# Side-chain replacements in a minibinder against *Entomospira* peptide deformylase

## The target surface

The binder covers a mixed surface on peptide deformylase from *Entomospira*, a bacterial enzyme that removes the formyl group from newly made proteins. Greasy patches there lie beside acidic side chains, a basic rim and exposed backbone. All structures and outcomes below are computed, and no experiment stands behind them.

Target sequence: MHIYRYENPSELETLHRPCVAVGDDEEVSLDALNAMFALMHQHNGIGLAAPQVGISQRFFIIEIDKGTPYVFINPEIVETSPQMVTSEEGCLSLPGLYAEVPRYREITVQAEGRDRKRFQLKATGLMAMCIQHEYDHLNGVLHVDKVADSVLKNQLLERYLRKQKSAHRRGR

Starting binder, 83 residues: NEIVEKIKKMAGEDVEENADEFAELLEELAKQLSKEEFAEEVKEILKEAESKEAIVIIFAVALKAMGDDEELMEYLDPPMPKM

The two are predicted to dock like this:
Amino acid sequence: MHIYRYENPSELETLHRPCVAVGDDEEVSLDALNAMFALMHQHNGIGLAAPQVGISQRFFIIEIDKGTPYVFINPEIVETSPQMVTSEEGCLSLPGLYAEVPRYREITVQAEGRDRKRFQLKATGLMAMCIQHEYDHLNGVLHVDKVADSVLKNQLLERYLRKQKSAHRRGR
Amino acid sequence: NEIVEKIKKMAGEDVEENADEFAELLEELAKQLSKEEFAEEVKEILKEAESKEAIVIIFAVALKAMGDDEELMEYLDPPMPKM
């Protein structure tokens, strides 16, 4: 298992693909979830979505505080605040690309946990930003896709791609 | 400096409910200092940070204040959590 990268054309195709719901009779593998948490922690991540590891299903994981893991299966954002904030975000699929993204200040999400039981969570702060970021991945949307200024978006992507080419020439 | 001491105290606490005030104080400090001086204070403030929310807010303000200076951002080397 590895994290899919924006600069890899086949992996980018997967990252832009809308994910399908986890069916009632489908299982989300414990081994896959454990590997995702380990991989996320290895890269100093706080959230990781299934498409980022090549699984085009609607689930993601979050662990902001050590020892408090969350699994969100078939998530739905059912309520959003009228207030928006600017969120400074990095993405594990575009390491080193930080973007300002408009996000709802507060959200209410309904999802299933690992046990496939439904739960509801009202989120603010970093949790709210992280849920919205991972939720977008399930719709094939990257944080850079939400940069409103197209000139800035292109500059961020050109810088990122240039840095990745330089890293490959230096022996990775 | 009274503002620096308040920022360090808040960074060592749960900033979730006071995130807006914490960001405003950091932005005010950034306006009072040169980029280099602010970078040094950010390094010291990061040592006090005990939550990932605090680190994200500190990093967001640092990017706004000095993000065009790649050498200064590399000097900071902040442990930014990724999504």

On the target, the loop N44 to I46 and the stretch E88 to L92 offer backbone for hydrogen bonding. I46, I64, L92, Y98, L126 and M129 supply greasy surface, E88 and E89 are acidic, and R159 is basic. In the starting model, the binder reaches this surface mainly through helix 4 (K52, V56, F59, A60, L63), E70 on helix 5, and the C-terminal loop, M80 to M83. E16, in an earlier loop, hydrogen-bonds to the target's T124. Each mutant below is compared with the best design so far, which at first is this starting binder.

## Helices 1 and 2

The first mutant carries Q32E, on helix 2. Against the best design so far, it is predicted to be equivalent, and it is not carried forward. Q32 has no steady contact with the target, and neither does E32. The added negative charge probably matters little because it meets no partner.

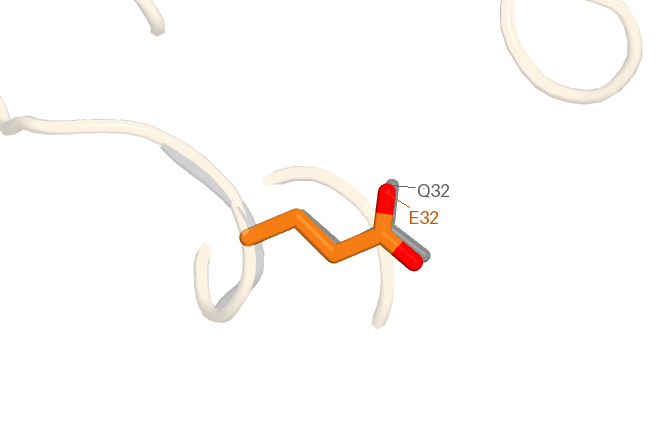
Close-up of Q32E, with the old binder laid onto the new pose, the old side chain gray and the new one orange; target residues would be blue, but none is close enough to be drawn. These views use one predicted model apiece and draw its polar contacts as dashes; the text follows the consensus of the predictions, so the two can differ.

The next mutant pairs I7L on helix 1 with D20E on helix 2. Introduced into the best design so far, the pair is predicted to produce no net change in binding, so the starting binder stays in place. Neither original residue holds a steady contact. L7 gains none, and E20 only grazes the target's R105. Both replacements keep the character of the side chain, which fits the flat result.

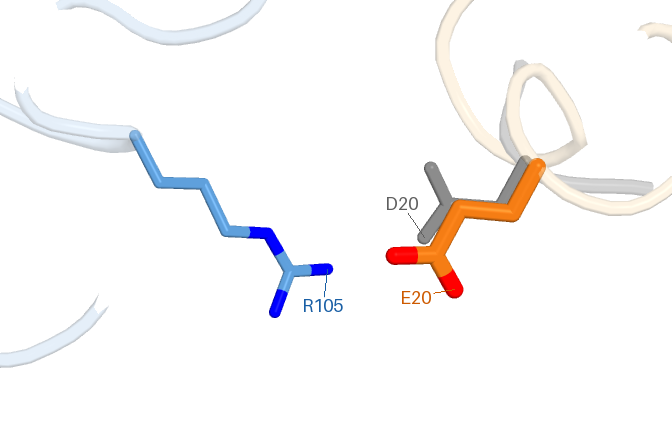
Close-up of D20E, with the target's R105 drawn.

D20S puts a small, uncharged side chain at the same helix 2 position. With this replacement, interaction with the target is expected to be unaffected, and the best design so far is kept. D20 has no steady contact in this model to lose, and S20 makes none.

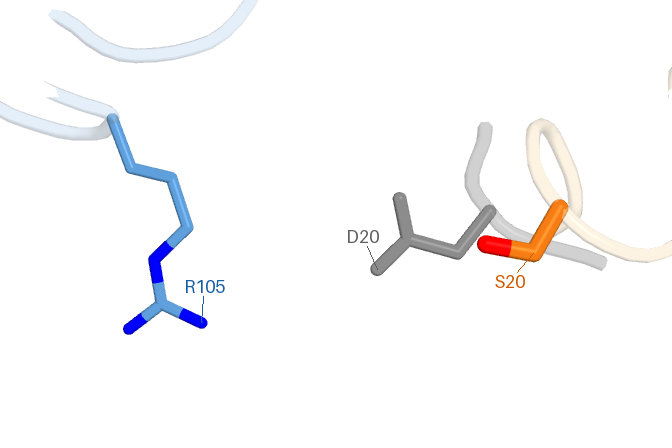
Close-up of D20S, with the target's R105 drawn.

D20T also removes the charge, with a slightly larger side chain. Predicted binding stays flat against the best design so far, and the replacement is dropped. T20, like D20, has no steady target contact, so the contacts give no reason to expect a shift.

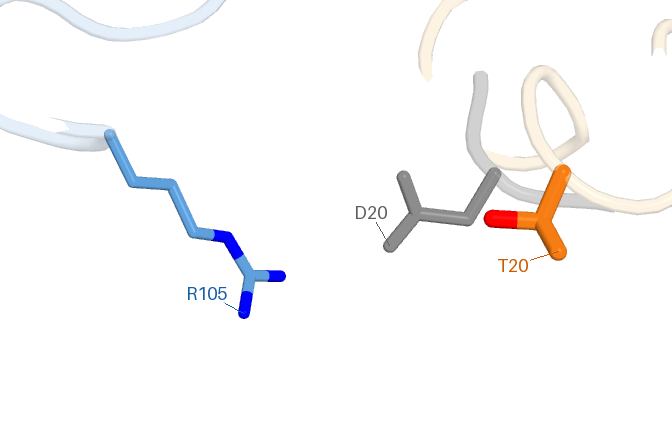
Close-up of D20T, with the target's R105 drawn.

## Helix 4, the C-terminal loop and residue 70

This mutant combines F59L on helix 4 with P81L and M83T in the C-terminal loop. Against the best design so far, it is predicted to be much weaker, and it is set aside. Before the change, F59 packs against Y98 and P81 against I46, while M83 reaches I46, E89, M129, C130 and H133 and pairs its backbone with G90 and L92. The mutant's model is too uncertain for its new contacts to be read. Losing the aromatic ring and the long methionine side chain may both contribute, but the three replacements cannot be separated.

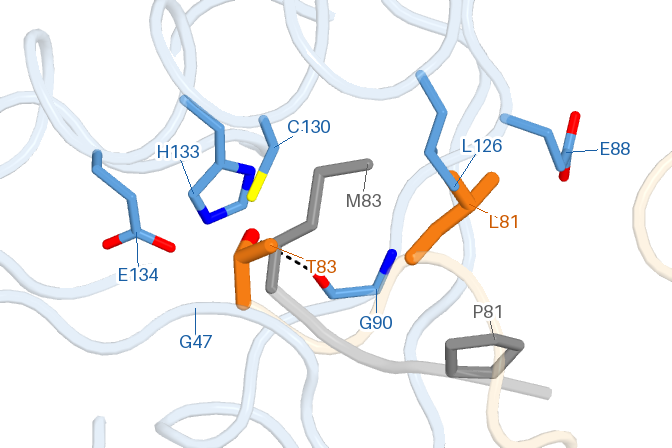
Close-up of M83T and P81L, with the target's G47, E88, G90, L126, C130, H133 and E134 drawn.

E70Q, on helix 5, is a single replacement. Introduced into the best design so far, it is predicted to produce a loss in binding, and it is not kept. E70 forms a salt bridge with the target's R159. Glutamine is similar in size but uncharged, so the likely cost is that ionic pair, although the mutant's own pose is not reliable enough to show what replaces it.

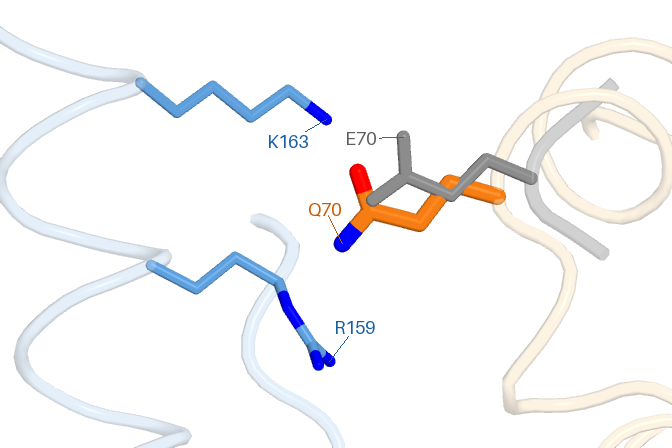
Close-up of E70Q, with the target's R159 and K163 drawn.

Another mutant places E70Y on helix 5 together with E16A in the early loop. Interaction with the target is expected to be unaffected, and the best design so far remains. A16 loses the hydrogen bond to T124, and Y70 gives up the salt bridge but packs against L156 and R159. F59 also gains packing against E88. The broad tyrosine ring may make up for the missing charge, though the paired replacements leave this open.

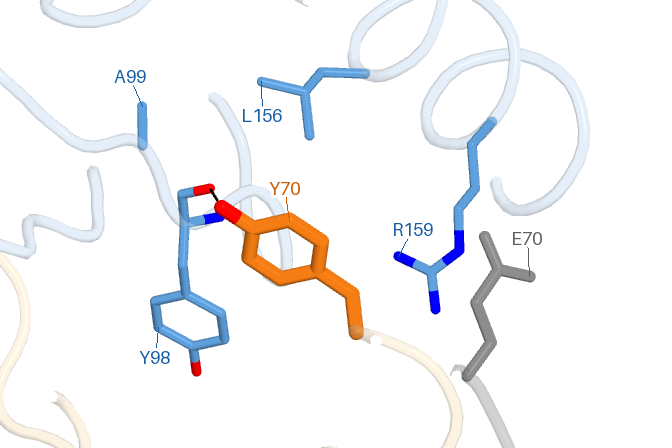
Close-up of E70Y, with the old binder laid onto the new pose and the target's Y98, A99, L156 and R159 drawn.

V56A shortens a greasy side chain on helix 4. With it on the binder, predicted binding falls far below the best design so far, and the valine stays. V56 packs against the target's L126. Alanine is also nonpolar but smaller, so it probably fills that contact poorly; the mutant's model gives no dependable pose to confirm this.

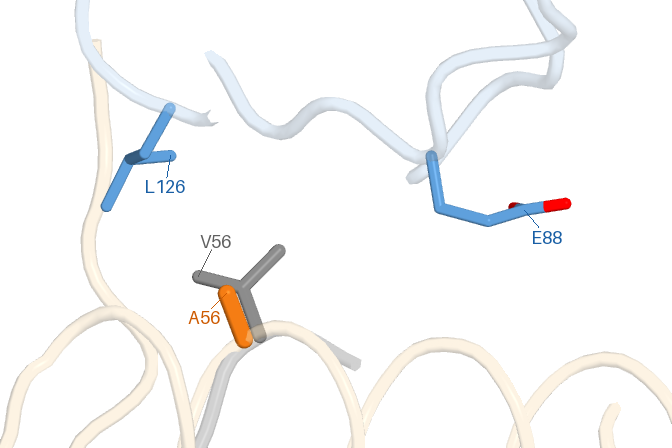
Close-up of V56A, with the target's E88 and L126 drawn.

M80E and K82E together place two acids in the C-terminal loop. Against the best design so far, this mutant is predicted to be weaker, and neither replacement is carried forward. M80 packs against Y98 and K82 against L92, while the backbones of both residues hydrogen-bond to the N44 to I46 loop. Charged glutamates probably suit the greasy contacts less well, but the new pose is unclear and the two effects are not isolated.

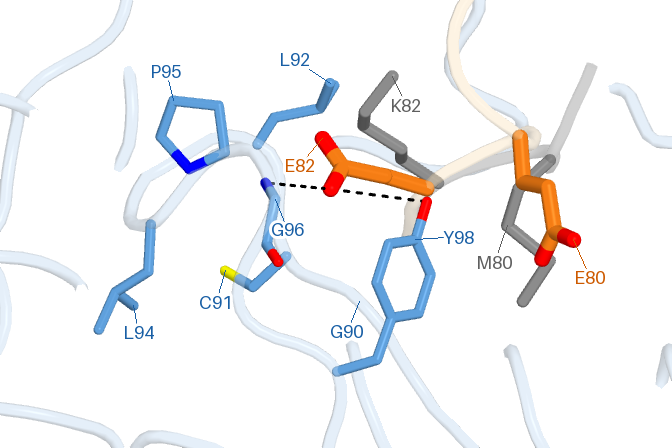
Close-up of K82E and M80E, with the target's G90, C91, L92, L94, P95, G96 and Y98 drawn.

## Helix 5, with positions 20 and 52

L72F enlarges a greasy side chain on helix 5. Introduced into the best design so far, it is predicted to produce a large gain in binding, and it is carried forward. Neither L72 nor F72 steadily touches the target. Elsewhere, M80 gains packing against E88 while F59 loses its packing against Y98. These mixed changes do not explain the size of the gain.

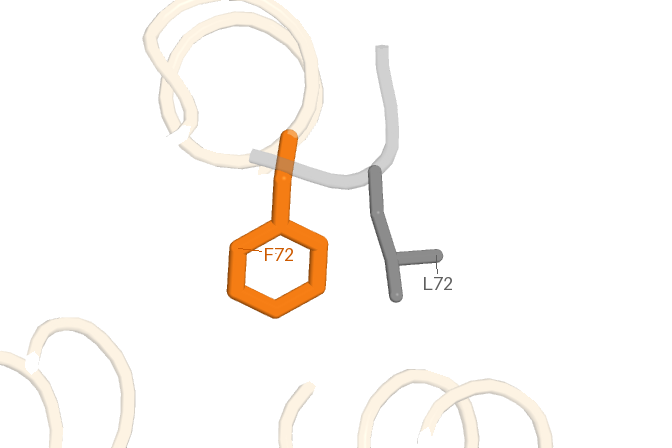
Close-up of L72F, with the old binder laid onto the new pose; no target residue is close enough to be drawn.

The next mutant adds D20S on helix 2, K52F on helix 4 and E70W on helix 5 to the L72F design. Interaction with the target is expected to be strongly disfavoured, and all three are rejected. In the L72F model, D20 forms a salt bridge with R105 and E70 one with K163, while K52 packs against I64 and its side chain hydrogen-bonds to the I64 backbone. None of the new side chains is charged, so lost polar pairing is a plausible cause. The mutant's pose is uncertain, and the three cannot be judged separately.

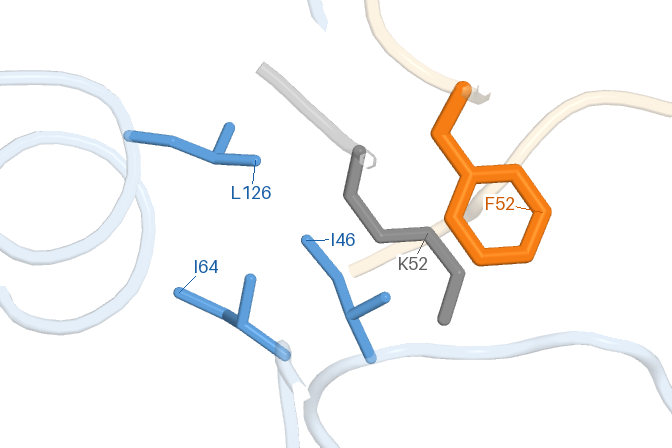
Close-up of K52F, with the target's I46, I64 and L126 drawn.

## Helix 4 and proline 81

This mutant joins K47E on helix 3 with L63H on helix 4. Predicted binding goes up against the best design so far, and both replacements are carried forward. Residue 47 has no steady target contact before or after. L63 packs against E88 and Y98; H63 keeps packing against E88 and adds a hydrogen bond to it, and F59 regains its packing against Y98. A polar histidine plausibly suits acidic E88 better than leucine does, but K47E has not been ruled out as a contributor.

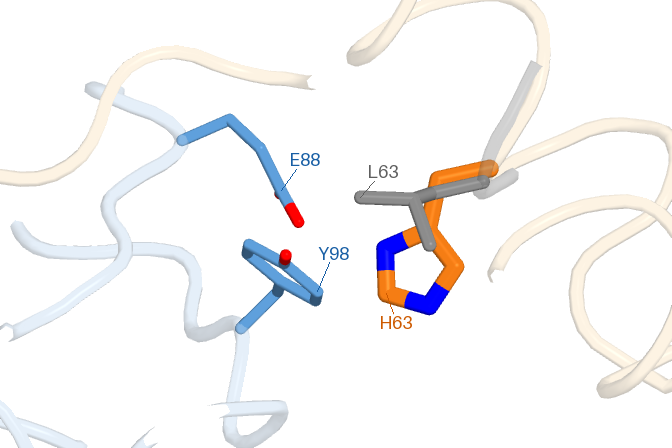
Close-up of L63H, with the target's E88 and Y98 drawn.

P81D alters the C-terminal loop alone. Against the best design so far, it is predicted to be much weaker, and the proline is retained. P81 packs against the target's I46. A charged aspartate is probably a poor match for that greasy neighbour, though the new contacts cannot be read with confidence.

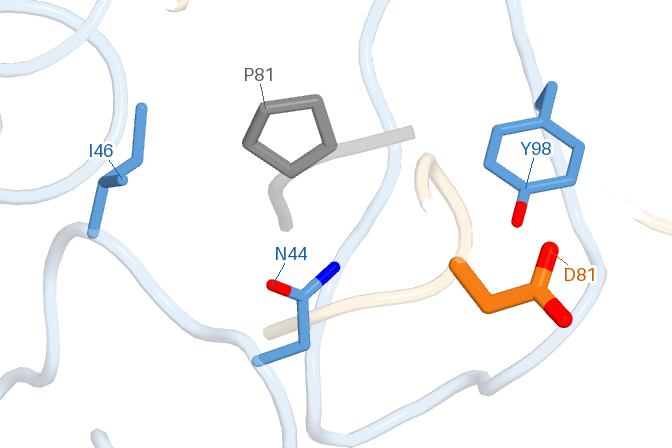
Close-up of P81D, with the variant laid onto the earlier design's pose and the target's N44, I46 and Y98 drawn.

P81K appears next, alongside E53Q on helix 4. Introduced into the best design so far, the pair is predicted to produce a large loss in binding, and it is discarded. P81 packs against I46, and E53 packs against L126. Lysine, like aspartate, brings charge to the I46 contact, which may be unfavourable. The model offers no trustworthy new pose, and the share due to E53Q is unknown.

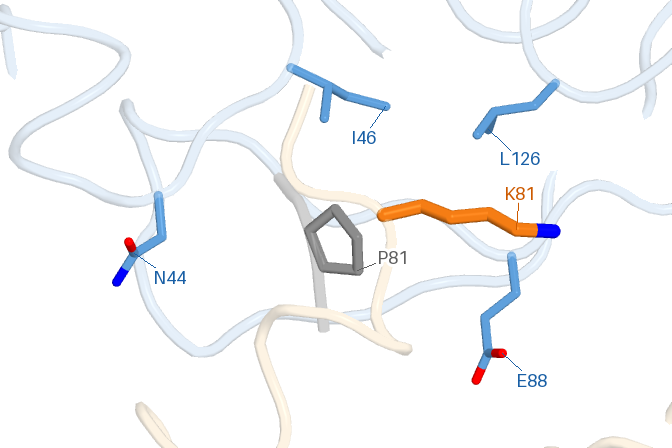
Close-up of P81K, with the target's N44, I46, E88 and L126 drawn.

## Residue 79 and the outer helices

Three replacements come together here: K35E on helix 3, A62V on helix 4 and P79Y at the end of helix 5. Interaction with the target is expected to be favoured, and all three are carried forward. Positions 35 and 62 make no steady target contact before or after, and residue 79 lightly touches N44 both as proline and as tyrosine. The contacts therefore do not explain the gain, and no single replacement can be credited.

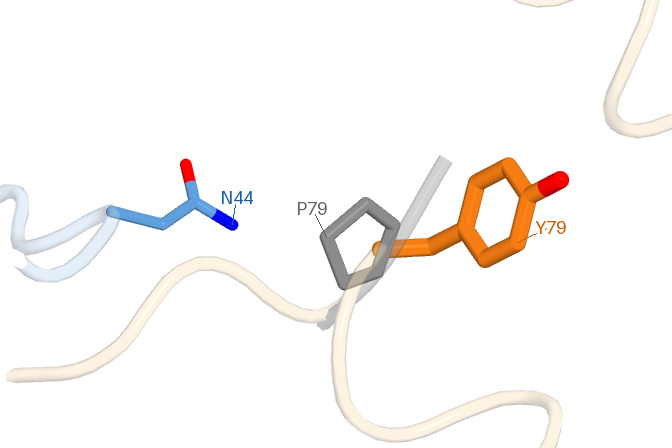
Close-up of P79Y, with the target's N44 drawn.

I7L returns on helix 1, this time alone and in the improved background. Predicted binding stays flat against the best design so far, and isoleucine is kept. Neither side chain steadily touches the target, and the two are alike in size and greasiness.

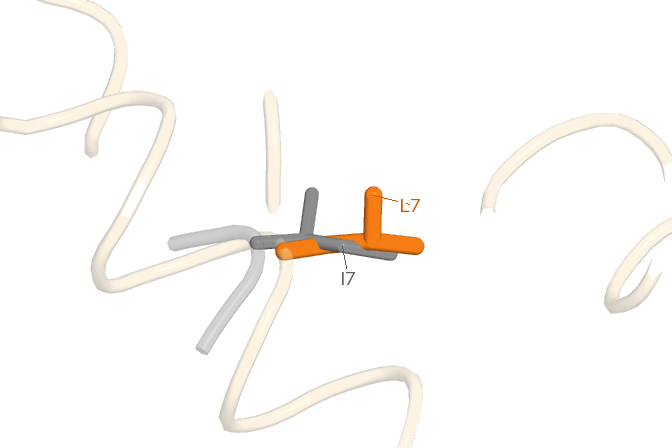
Close-up of I7L; no target residue is close enough to be drawn.

E28K reverses a charge on helix 2. Against the best design so far, it is predicted to be equivalent, and it is not adopted. Neither E28 nor K28 has a steady target contact, so the reversed charge probably has no close partner to help or hinder.

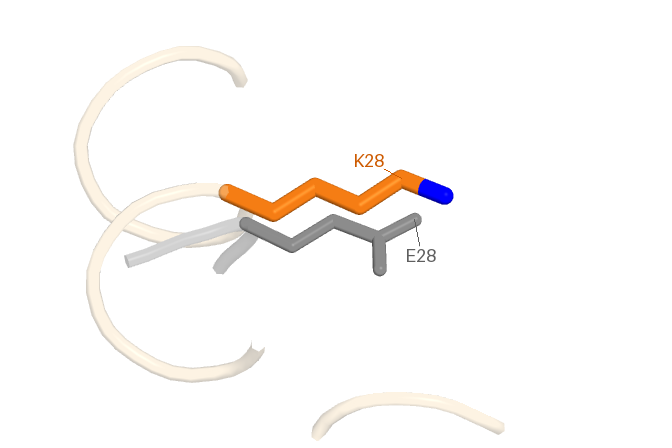
Close-up of E28K; no target residue is close enough to be drawn.

## From lysine 52 to methionine 83

This mutant combines K52L and E53D on helix 4 with M83A in the C-terminal loop. Introduced into the best design so far, it is predicted to produce a loss in binding, and none of the three is carried forward. K52 loses its packing against I46 and I64 and its hydrogen bond to the I64 backbone; L52 packs against L126 instead. D53 gains a hydrogen bond to the L126 backbone. A83 keeps the backbone pairing with G90 and L92 but, of the old side-chain contacts, only the one with H133. V56 also loses L126, and E70 loses R159. The smaller alanine plausibly leaves greasy surface uncovered, but the shares of the three replacements remain unknown.

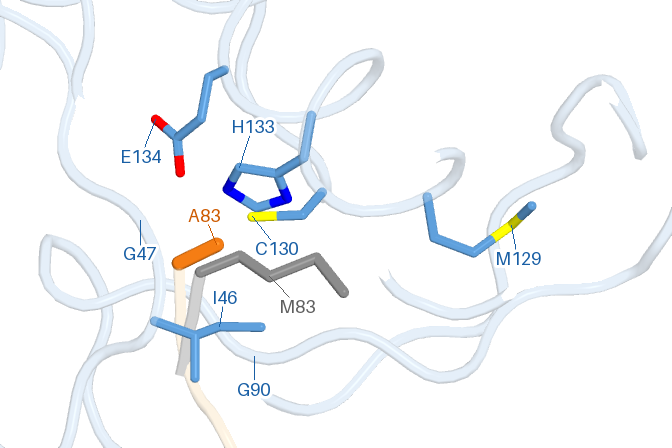
Close-up of M83A, with the target's I46, G47, G90, M129, C130, H133 and E134 drawn.

## The overall best design

The overall best design carries K35E, K47E, A62V, L63H, L72F and P79Y. It is predicted to be far stronger than the starting binder, with a confidently modelled interface.

Final binder: NEIVEKIKKMAGEDVEENADEFAELLEELAKQLSEEEFAEEVKEILEEAESKEAIVIIFAVVHKAMGDDEEFMEYLDPYMPKM

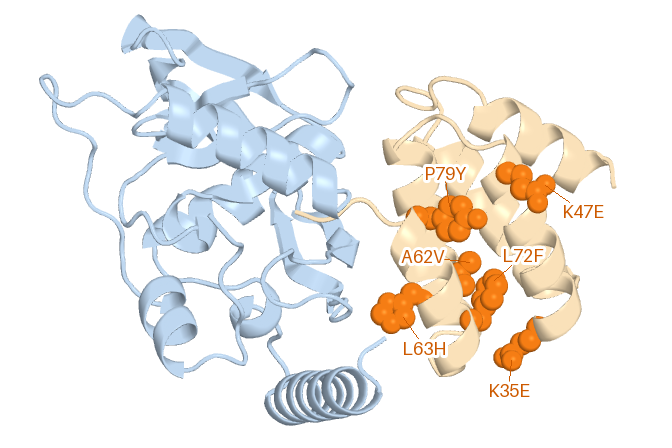
The whole final complex, with the target pale blue, the binder pale orange and the side chains that differ from the start shown as orange spheres.

## What this target wants from a binder

The predictions favor a greasy helix 4 face, a basic side chain at its start and an extended C-terminal loop. V56 offers the clearest lesson: L126 appears to want more bulk than alanine provides. F59 packs against E88 and Y98 in the final model, so an aromatic ring is a reasonable choice, though leucine was tried only in company. Histidine at 63 suits E88 on contacts, with its separate benefit unproven. Lysine at 52 reaches both I46 and I64, and both mutants that replace it are predicted to be weaker, always alongside other changes.

On helix 5, position 70 favors an acid facing R159. Glutamine alone is predicted to cost binding, while tyrosine is tolerated in combination with E16A. Phenylalanine at 72 is strongly favored, even though it touches no target residue, so a helpful position need not lie at the interface.

In the loop, proline at 81 is the safest choice against I46, and aspartate there is best avoided. M80 and K82 are better not both turned into acids. A long, greasy side chain at 83 fits its broad pocket of contacts, while its backbone pairs with G90 and L92; the losses seen with threonine and alanine there are shared with other replacements.

Positions 7, 28 and 32 tolerate the changes tried. Position 20 does too in the starting binder, but its later salt bridge with R105 leaves its role in the improved design unsettled.